The target is the prophage integrase IntS from Enterobacterales, possibly just one domain of it, and the binder is a 119-residue nanobody. The starting design has no reliably predicted way of sitting on the target. No affinity measurements back what follows: structures and outcomes alike are computed.

Target: MALSDVKVRSAKPEAKAYKLTDGEGMVLLVHPNGSKYWRLRYRFGGKEKMLALGKYPEVSLADARARRDEARKLLANGVDPSENKKAVKVEQEQEAITLK

Starting design: QVQLVESGGGLVQAGGSLRLSCAASGSIFRIESMGWYRQAPGKQRELVAAIFREDGLLYADSVKGRFTISRDNAKNTVYLQMNSLKPGDTAVYYCNLGLDTREEIEYYWGQGTQVTVSS

Backbone model:
Amino acid sequence: MALSDVKVRSAKPEAKAYKLTDGEGMVLLVHPNGSKYWRLRYRFGGKEKMLALGKYPEVSLADARARRDEARKLLANGVDPSENKKAVKVEQEQEAITLK
Amino acid sequence: QVQLVESGGGLVQAGGSLRLSCAASGSIFRIESMGWYRQAPGKQRELVAAIFREDGLLYADSVKGRFTISRDNAKNTVYLQMNSLKPGDTAVYYCNLGLDTREEIEYYWGQGTQVTVSS
Repeated sequence: MALSDVKVRSAKPEAKAYKLTDGEGMVLLVHPNGSKYWRLRYRFGGKEKMLALGKYPEVSLADARARRDEARKLLANGVDPSENKKAVKVEQEQEAITLK
Repeated sequence: QVQLVESGGGLVQAGGSLRLSCAASGSIFRIESMGWYRQAPGKQRELVAAIFREDGLLYADSVKGRFTISRDNAKNTVYLQMNSLKPGDTAVYYCNLGLDTREEIEYYWGQGTQVTVSS
């Protein structure tokens, strides 16, 4: 069942972290401190993997869905979204070192 | 299997400091949280501090400003720096690990390490 903006906004922290499902492998993870994170579960190369899509509310439900769809396009083209994200992070870290 | 090994407990005078360590080993693939709980005799186990995957933090009100949680992701190790210790901090301290599985977050506990604060 897909999430709504109301469901996401109103999700309350509990003693343990829990997940709320949106669909197509995406969930909202709610931490005990009230932090809410978007995650995408997927399979690549026969392995189960997980991609972080961002933190609510900085990343809205609509934004998270867009990021999910981008990751699914990478999957459709045989590209592992987690490896693509790691490559971008390494490039950003190299740029930071160069600019010191 | 997942193993949690706590260290750093012991006896200390009030006002003193201790640093607890907890190393996770075994089938560790997706750590969502690491933290510390404590249980004094005759009391319920309570949260002391937790650190989440995106560096979110949670502290019990009773330890804020005195305790600091940190982690070393390369070693799958969580630390608790305990400063300005009080006799009321005496308890068994338990390491807690939350792993993000397919269906839910699964939690694992260490055996505990005793912290005793003498007056």

Residues are numbered straight along each chain, without an antibody numbering scheme. Swaps are always in the binder, and each step builds on the best design so far.

## Step 1: Changes in two loops

F52S and G56E alter CDR2, while Y107H alters CDR3. None of the old residues has a known partner. As long as these swaps are included, the binder is predicted to underperform the starting design. Its placement stays uncertain, so there are no contacts to explain why.

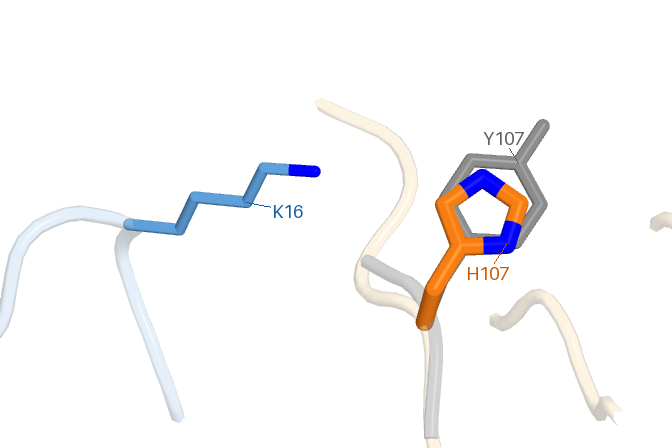
Y107H near target Lys16 with the two designs superimposed, the old side chain in gray, the new one in orange and the target's residues in blue. Throughout, dashed lines are the polar contacts of just the one model drawn; a bond that most other predictions lack is treated as absent in the text.

## Step 2: Serine alone

F52S by itself trades an aromatic ring, with no established contacts, for a small hydroxyl. Once it is introduced, the modelled interaction weakens. No dependable pose emerges to suggest a reason, and the starting design stays.

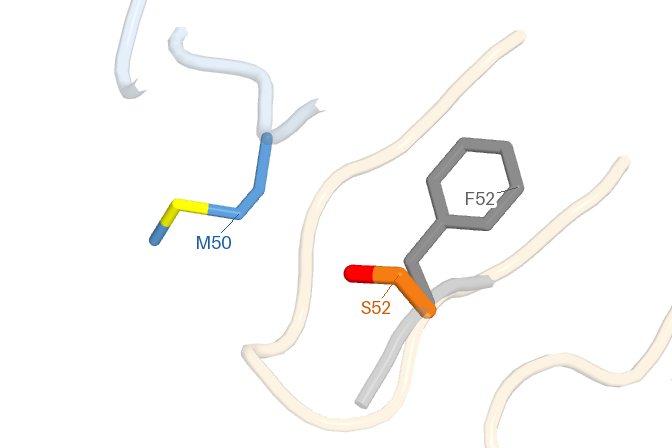
F52S near target Met50, with the designs superimposed.

## Step 3: Aromatics for charges

R53Y and E54W replace two CDR2 charges with rings, and T101E adds an acid to CDR3. Again, the old residues have no known contacts. The prediction for this trio is a regression from the starting design, unexplained because the binder still finds no settled position.

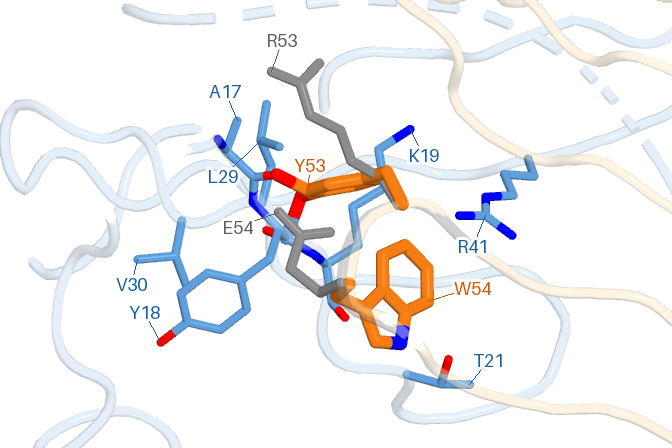
E54W and R53Y, with the designs superimposed, near target residues including Tyr18, Lys19, Leu29 and Arg41.

## Step 4: Removing two acids

L57Y puts a ring in CDR2, while D100L and E104R remove two CDR3 acids, all at positions without known partners. If these swaps are made, the binder is expected to bind worse. The pose remains unresolved, so no single swap can be blamed.

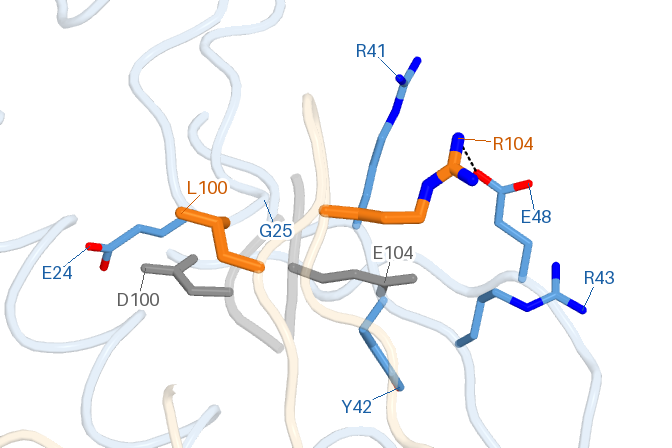
E104R and D100L, with the designs superimposed, near target residues including Glu24, Arg41, Arg43 and Glu48.

## Step 5: Glutamate, lysine and histidine

G56E and Y107H return, now with R102K in CDR3, on a design that still has no defined contacts. This variant is the stronger predicted binder, and all three swaps carry forward.

There is now a credible pose. The binder's Glu56 rests against target Tyr37, and Lys102 makes a backbone hydrogen bond with target Lys19. His107 lies against target Lys16 and hydrogen bonds to the backbone of Ala17. These polar contacts may help anchor both loops, though the credit belongs to the group.

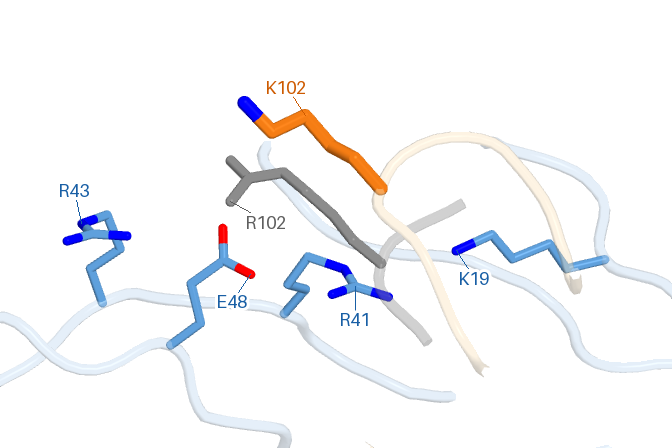
R102K with target Lys19, Arg41, Arg43 and Glu48.

## Step 6: A ring in CDR1

R30F replaces an arginine that leans on target Glu48 and forms a salt bridge with it, while sitting near the like charge of target Arg41. As long as this swap is included, the binder is predicted to fall far short of the best design so far.

The pose becomes uncertain again. Perhaps this version of the interface needs the salt bridge to hold it in place. Arg30 stays.

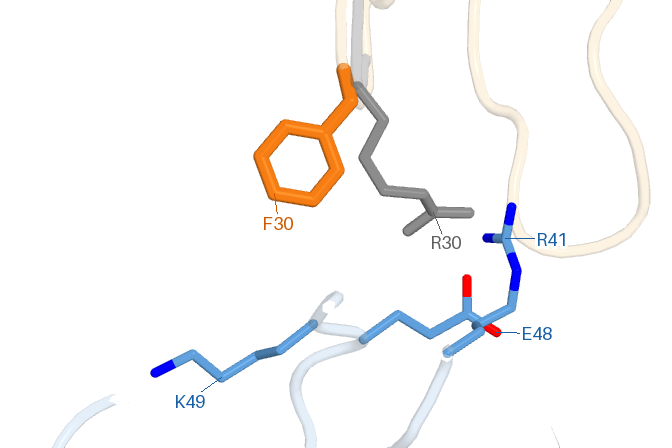
R30F near target Arg41, Glu48 and Lys49, with the designs superimposed.

## Step 7: Reversing a charge

E104R changes a CDR3 glutamate that only grazes target Lys19. Once it is introduced, the modelled interaction strengthens, and the swap is kept.

Arg104 also just grazes Lys19. Elsewhere, the binder's Arg30 settles against target Arg41 and Glu56 against target His31, while Asp100 loses its salt bridge to Arg41. The benefit may come from a small shift in seating, since the local contact doesn't explain it.

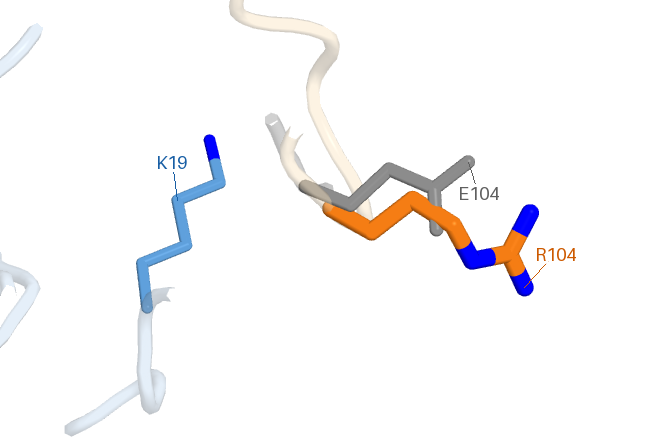
E104R with target Lys19.

## Step 8: Position 30 with CDR2 changes

R30F comes with L57I and L58G. Arg30 rests on target Arg41 and pairs with Glu48, Leu57 has no lasting contact, and Leu58 covers target Pro32 and Asn33. The computed result is a regression from the best design so far.

This time a pose holds, with Phe30 against target Arg41, Glu48 and Met50. Neither Ile57 nor Gly58 keeps a steady contact, and the binder's Phe52 leaves target Ala17. The ring's new packing may not repay the lost salt bridge and CDR2 contacts.

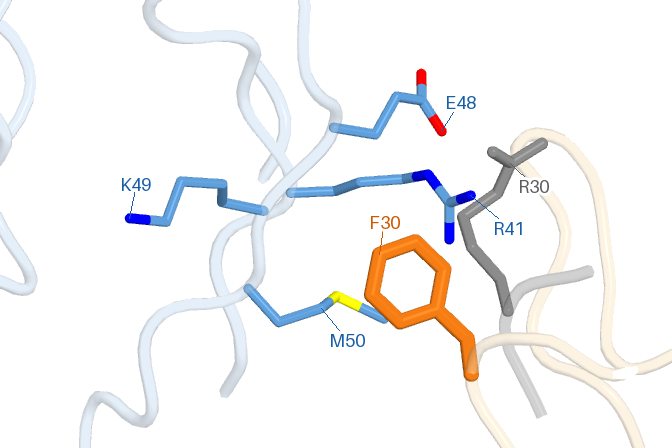
R30F with target Arg41, Glu48, Lys49 and Met50.

## Step 9: Methionine and two tryptophans

R30M replaces the arginine paired with target Glu48. N96W enlarges a residue that brushes target Lys16, and H107W replaces the histidine that touches Lys16 and bonds to Ala17. If these swaps are made, the binder is expected to bind far worse.

No reliable pose survives. Two tryptophans may crowd the area around Lys16, though losing the salt bridge could also account for it.

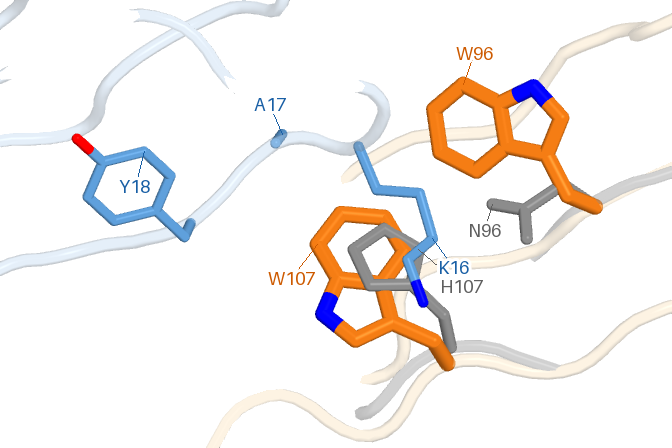
H107W and N96W near target Lys16, Ala17 and Tyr18, with the designs superimposed.

## Step 10: One larger side chain and two smaller

R30F and L58G are now joined by F52S. Beforehand, Arg30 contacts target Arg41 and Glu48, Phe52 lies on target Ala17 and His31, and Leu58 covers target Pro32 and Asn33. This variant is by far the stronger predicted binder, and all three swaps carry forward.

Phe30 spreads across target Arg41, Glu48, Lys49 and Met50, whose long side chains offer a ring plenty of hydrocarbon surface. Ser52 fits against target His31 and Tyr37, hydrogen bonding to the latter, while Gly58 only skims Asn33. The binder's Ser33 gains a hydrogen bond to target His31, and its own Tyr37 reaches target Lys16.

Step 8 had L57I in place of F52S, which suggests that serine lets CDR2 sit more snugly. Yet F52S and R30F each lost when tried alone on earlier designs, so their value appears to depend on context.

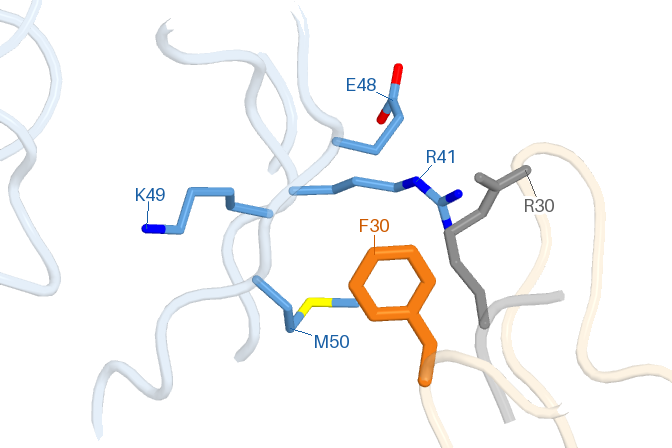
R30F with target Arg41, Glu48, Lys49 and Met50.

## Step 11: Histidine in CDR3

T101H replaces a threonine that makes a backbone hydrogen bond with target Lys19. As long as it is included, the binder is predicted to trail the best design so far by a wide margin.

That bond survives, but the binder's Ser33 and Ile51 lose their hydrogen bonds to target His31, while Glu56 and Leu57 gain bonds to Asn33. The larger side chain may nudge the whole binder out of position.

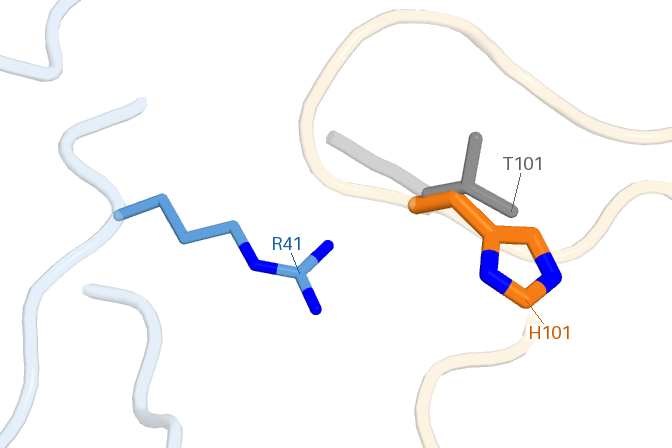
T101H with target Arg41.

## Step 12: Two glycines and a proline

F30G removes the ring lying on target Arg41, Glu48, Lys49 and Met50. E56G removes an acid that hydrogen bonds with target Asn33 and Tyr37 and pairs with Lys55. K102P replaces a residue with a backbone bond to target Lys19. Once these are introduced, the modelled interaction weakens sharply.

Gly30 holds nothing steadily, Gly56 makes only glancing contacts, and Pro102 rests on target Arg41 without the Lys19 bond. The binder's Phe29 moves onto Glu48 and Lys49, but apparently cannot cover three losses at once.

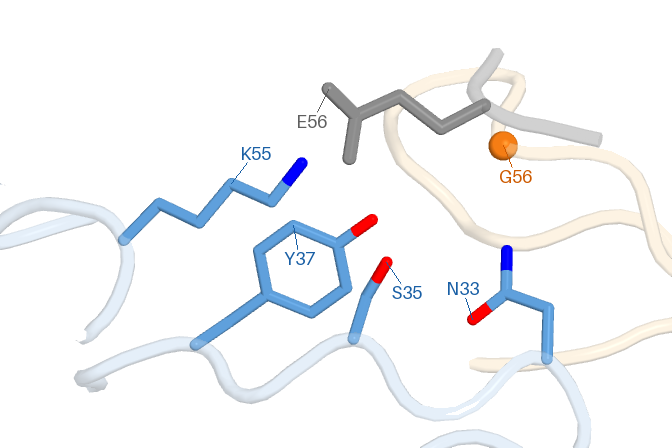
E56G with target Asn33, Ser35, Tyr37 and Lys55.

## Step 13: Positions 28, 29 and 101

I28L and F29S change CDR1 residues with no lasting target contact, and T101H again replaces the threonine bonded to target Lys19. The prediction is a large regression from the best design so far.

Leu28 and Ser29 make no steady contact, and His101 keeps the backbone bond. The binder's Ser33 again leaves target His31, and Ala50 leaves Pro32. Given step 11, the histidine could be enough to explain the drop.

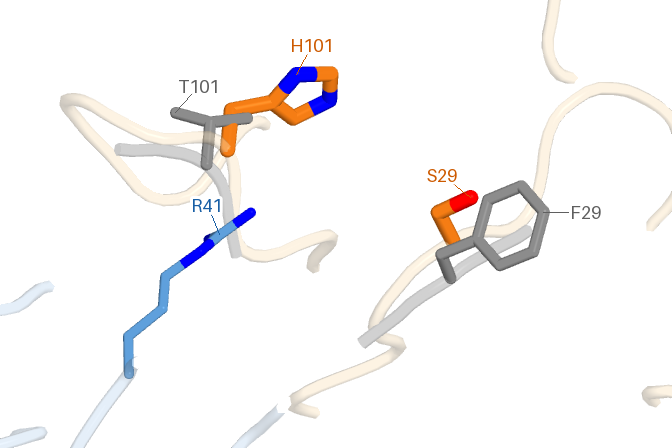
T101H and F29S with target Arg41.

## Step 14: Tyrosine, histidine and valine

F30Y adds a hydroxyl to the ring on the target's Arg41 and Met50 patch. S52H enlarges the serine against target His31 and Tyr37, and N96V changes a residue that brushes Lys16. If these swaps are made, the binder is expected to bind much worse.

The model can no longer place it reliably. Crowding at position 52 is plausible, but the three effects can't be separated.

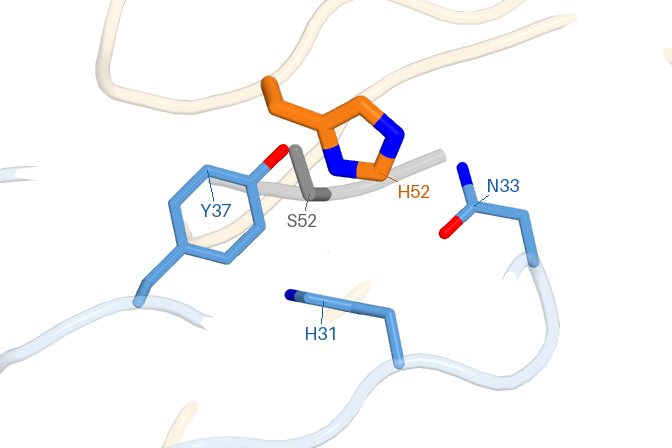
S52H with target His31, Asn33 and Tyr37.

## Step 15: Lysine at position 106

E106K reverses the charge of a CDR3 residue with no steady target partner. The variant is much the weaker predicted binder.

Lys106 finds no partner either, yet the binder's Ser33 loses target His31 and Ala50 loses Pro32. The cause is unclear. A changed loop shape or repulsion from this basic surface is possible, although the same reversal helped at position 104.

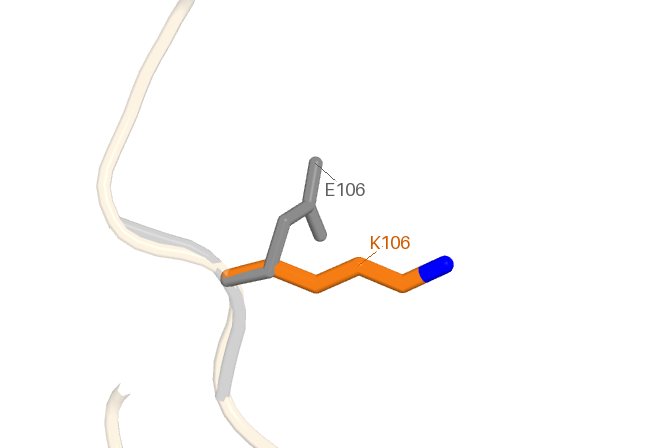
E106K, with no target residue close enough to be drawn.

## Step 16: Leucine to isoleucine

L57I moves the branch point of a side chain that only skims target Asn33. As long as it is included, the binder is predicted to track the best design so far closely.

Ile57 skims Asn33 too, so the position probably contributes too little for this change to matter. Leu57 stays.

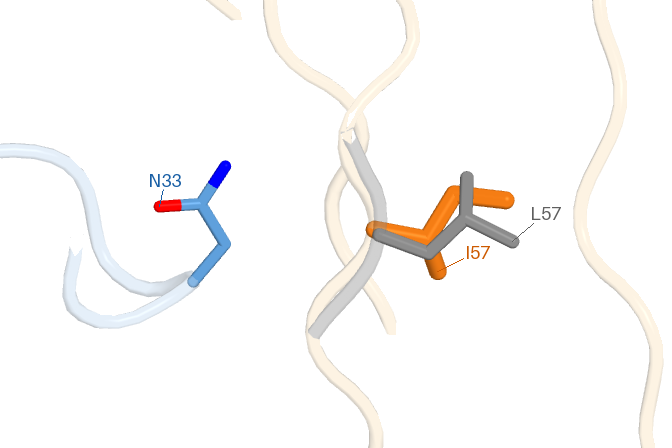
L57I with target Asn33.

## Step 17: Resizing three side chains

S52F restores the ring where serine contacts target His31 and Tyr37. G58V enlarges the glycine that grazes Asn33, and H107N replaces the histidine against target Lys16 and Ala17. Once these are introduced, the modelled interaction weakens greatly.

Phe52 lies on target His31 and Pro32 with no bond to Tyr37, and Val58 rests on Asn33. Asn107 keeps Lys16 but loses Ala17, and the binder's Ser33 leaves target His31. New hydrogen bonds from Glu32 and Glu56 apparently don't compensate.

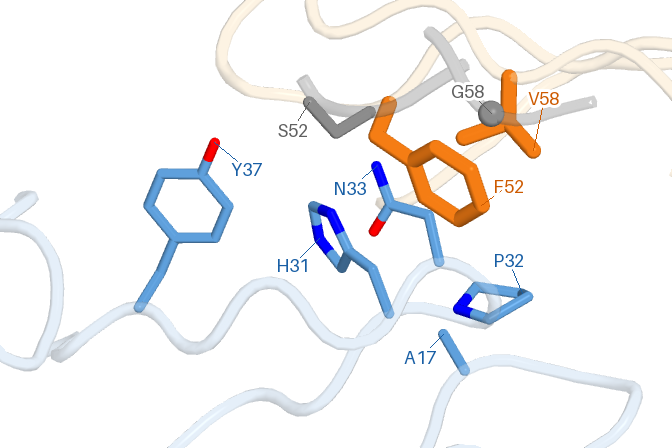
S52F and G58V with target Ala17, His31, Pro32, Asn33 and Tyr37.

## Step 18: Two leucines and a phenylalanine

F30L replaces the ring spanning target Arg41, Glu48, Lys49 and Met50. S33F replaces a serine bonded to target His31, and E103L an acid that brushes Lys19. The computed result is a steep regression from the best design so far.

Leu30 no longer reaches Met50, Phe33 lies on target Ala17 and Pro32, and Leu103 still only brushes Lys19. The binder's Ile51 and Ser52 lose contacts with target His31, suggesting that bulk at position 33 pries this region apart.

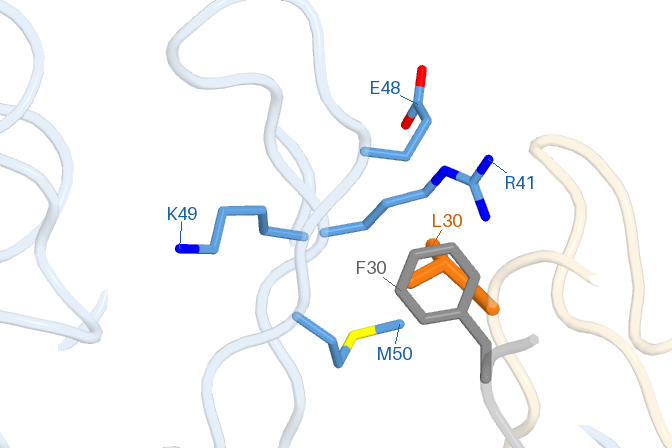
F30L with target Arg41, Glu48, Lys49 and Met50.

## What the target wants

The best design overall comes from step 10. It carries R30F, F52S, G56E, L58G, R102K, E104R and Y107H, has a confidently modelled interface, and is predicted to bind far better than the start.

Final design: QVQLVESGGGLVQAGGSLRLSCAASGSIFFIESMGWYRQAPGKQRELVAAISREDELGYADSVKGRFTISRDNAKNTVYLQMNSLKPGDTAVYYCNLGLDTKERIEHYWGQGTQVTVSS

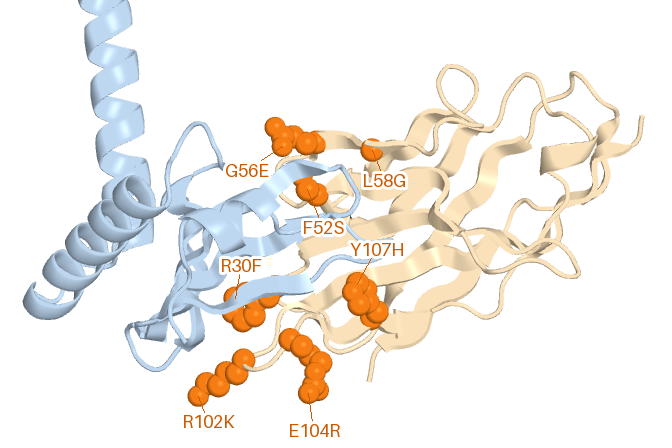
The final complex, with the target in pale blue, the binder in pale orange and the side chains that differ from the start as orange spheres.

The predictions favor small polar side chains around target His31 and Tyr37, supplied by the binder's Ser33 and Ser52 and supported by a backbone bond from Ile51. With Ser52 and Gly58 in place, they favor phenylalanine at position 30, across target Arg41, Glu48, Lys49 and Met50.

The site is rich in basic residues, and binder acids meet them: Glu32 and Glu54 pair with target Arg39, Glu56 with Lys55, and Asp100 with Lys19 and Arg41. In CDR3, Thr101 and Lys102 make backbone bonds with target Lys19, hydrophobic Ile105 covers Ala17 through Lys19 and Leu29, and His107 bonds to Ala17. The binder's framework Tyr37 and Trp109 flank target Lys16.

The predictions argue against histidine at 101 and lysine at 106 and, less cleanly because the swaps came in groups, against bulk at 33 and 52 or stripping the side chains from 30 and 56. Above all, they favor preserving the hydrogen bonds to target His31, which several of the largest setbacks disturb, even when the swap lies in another loop.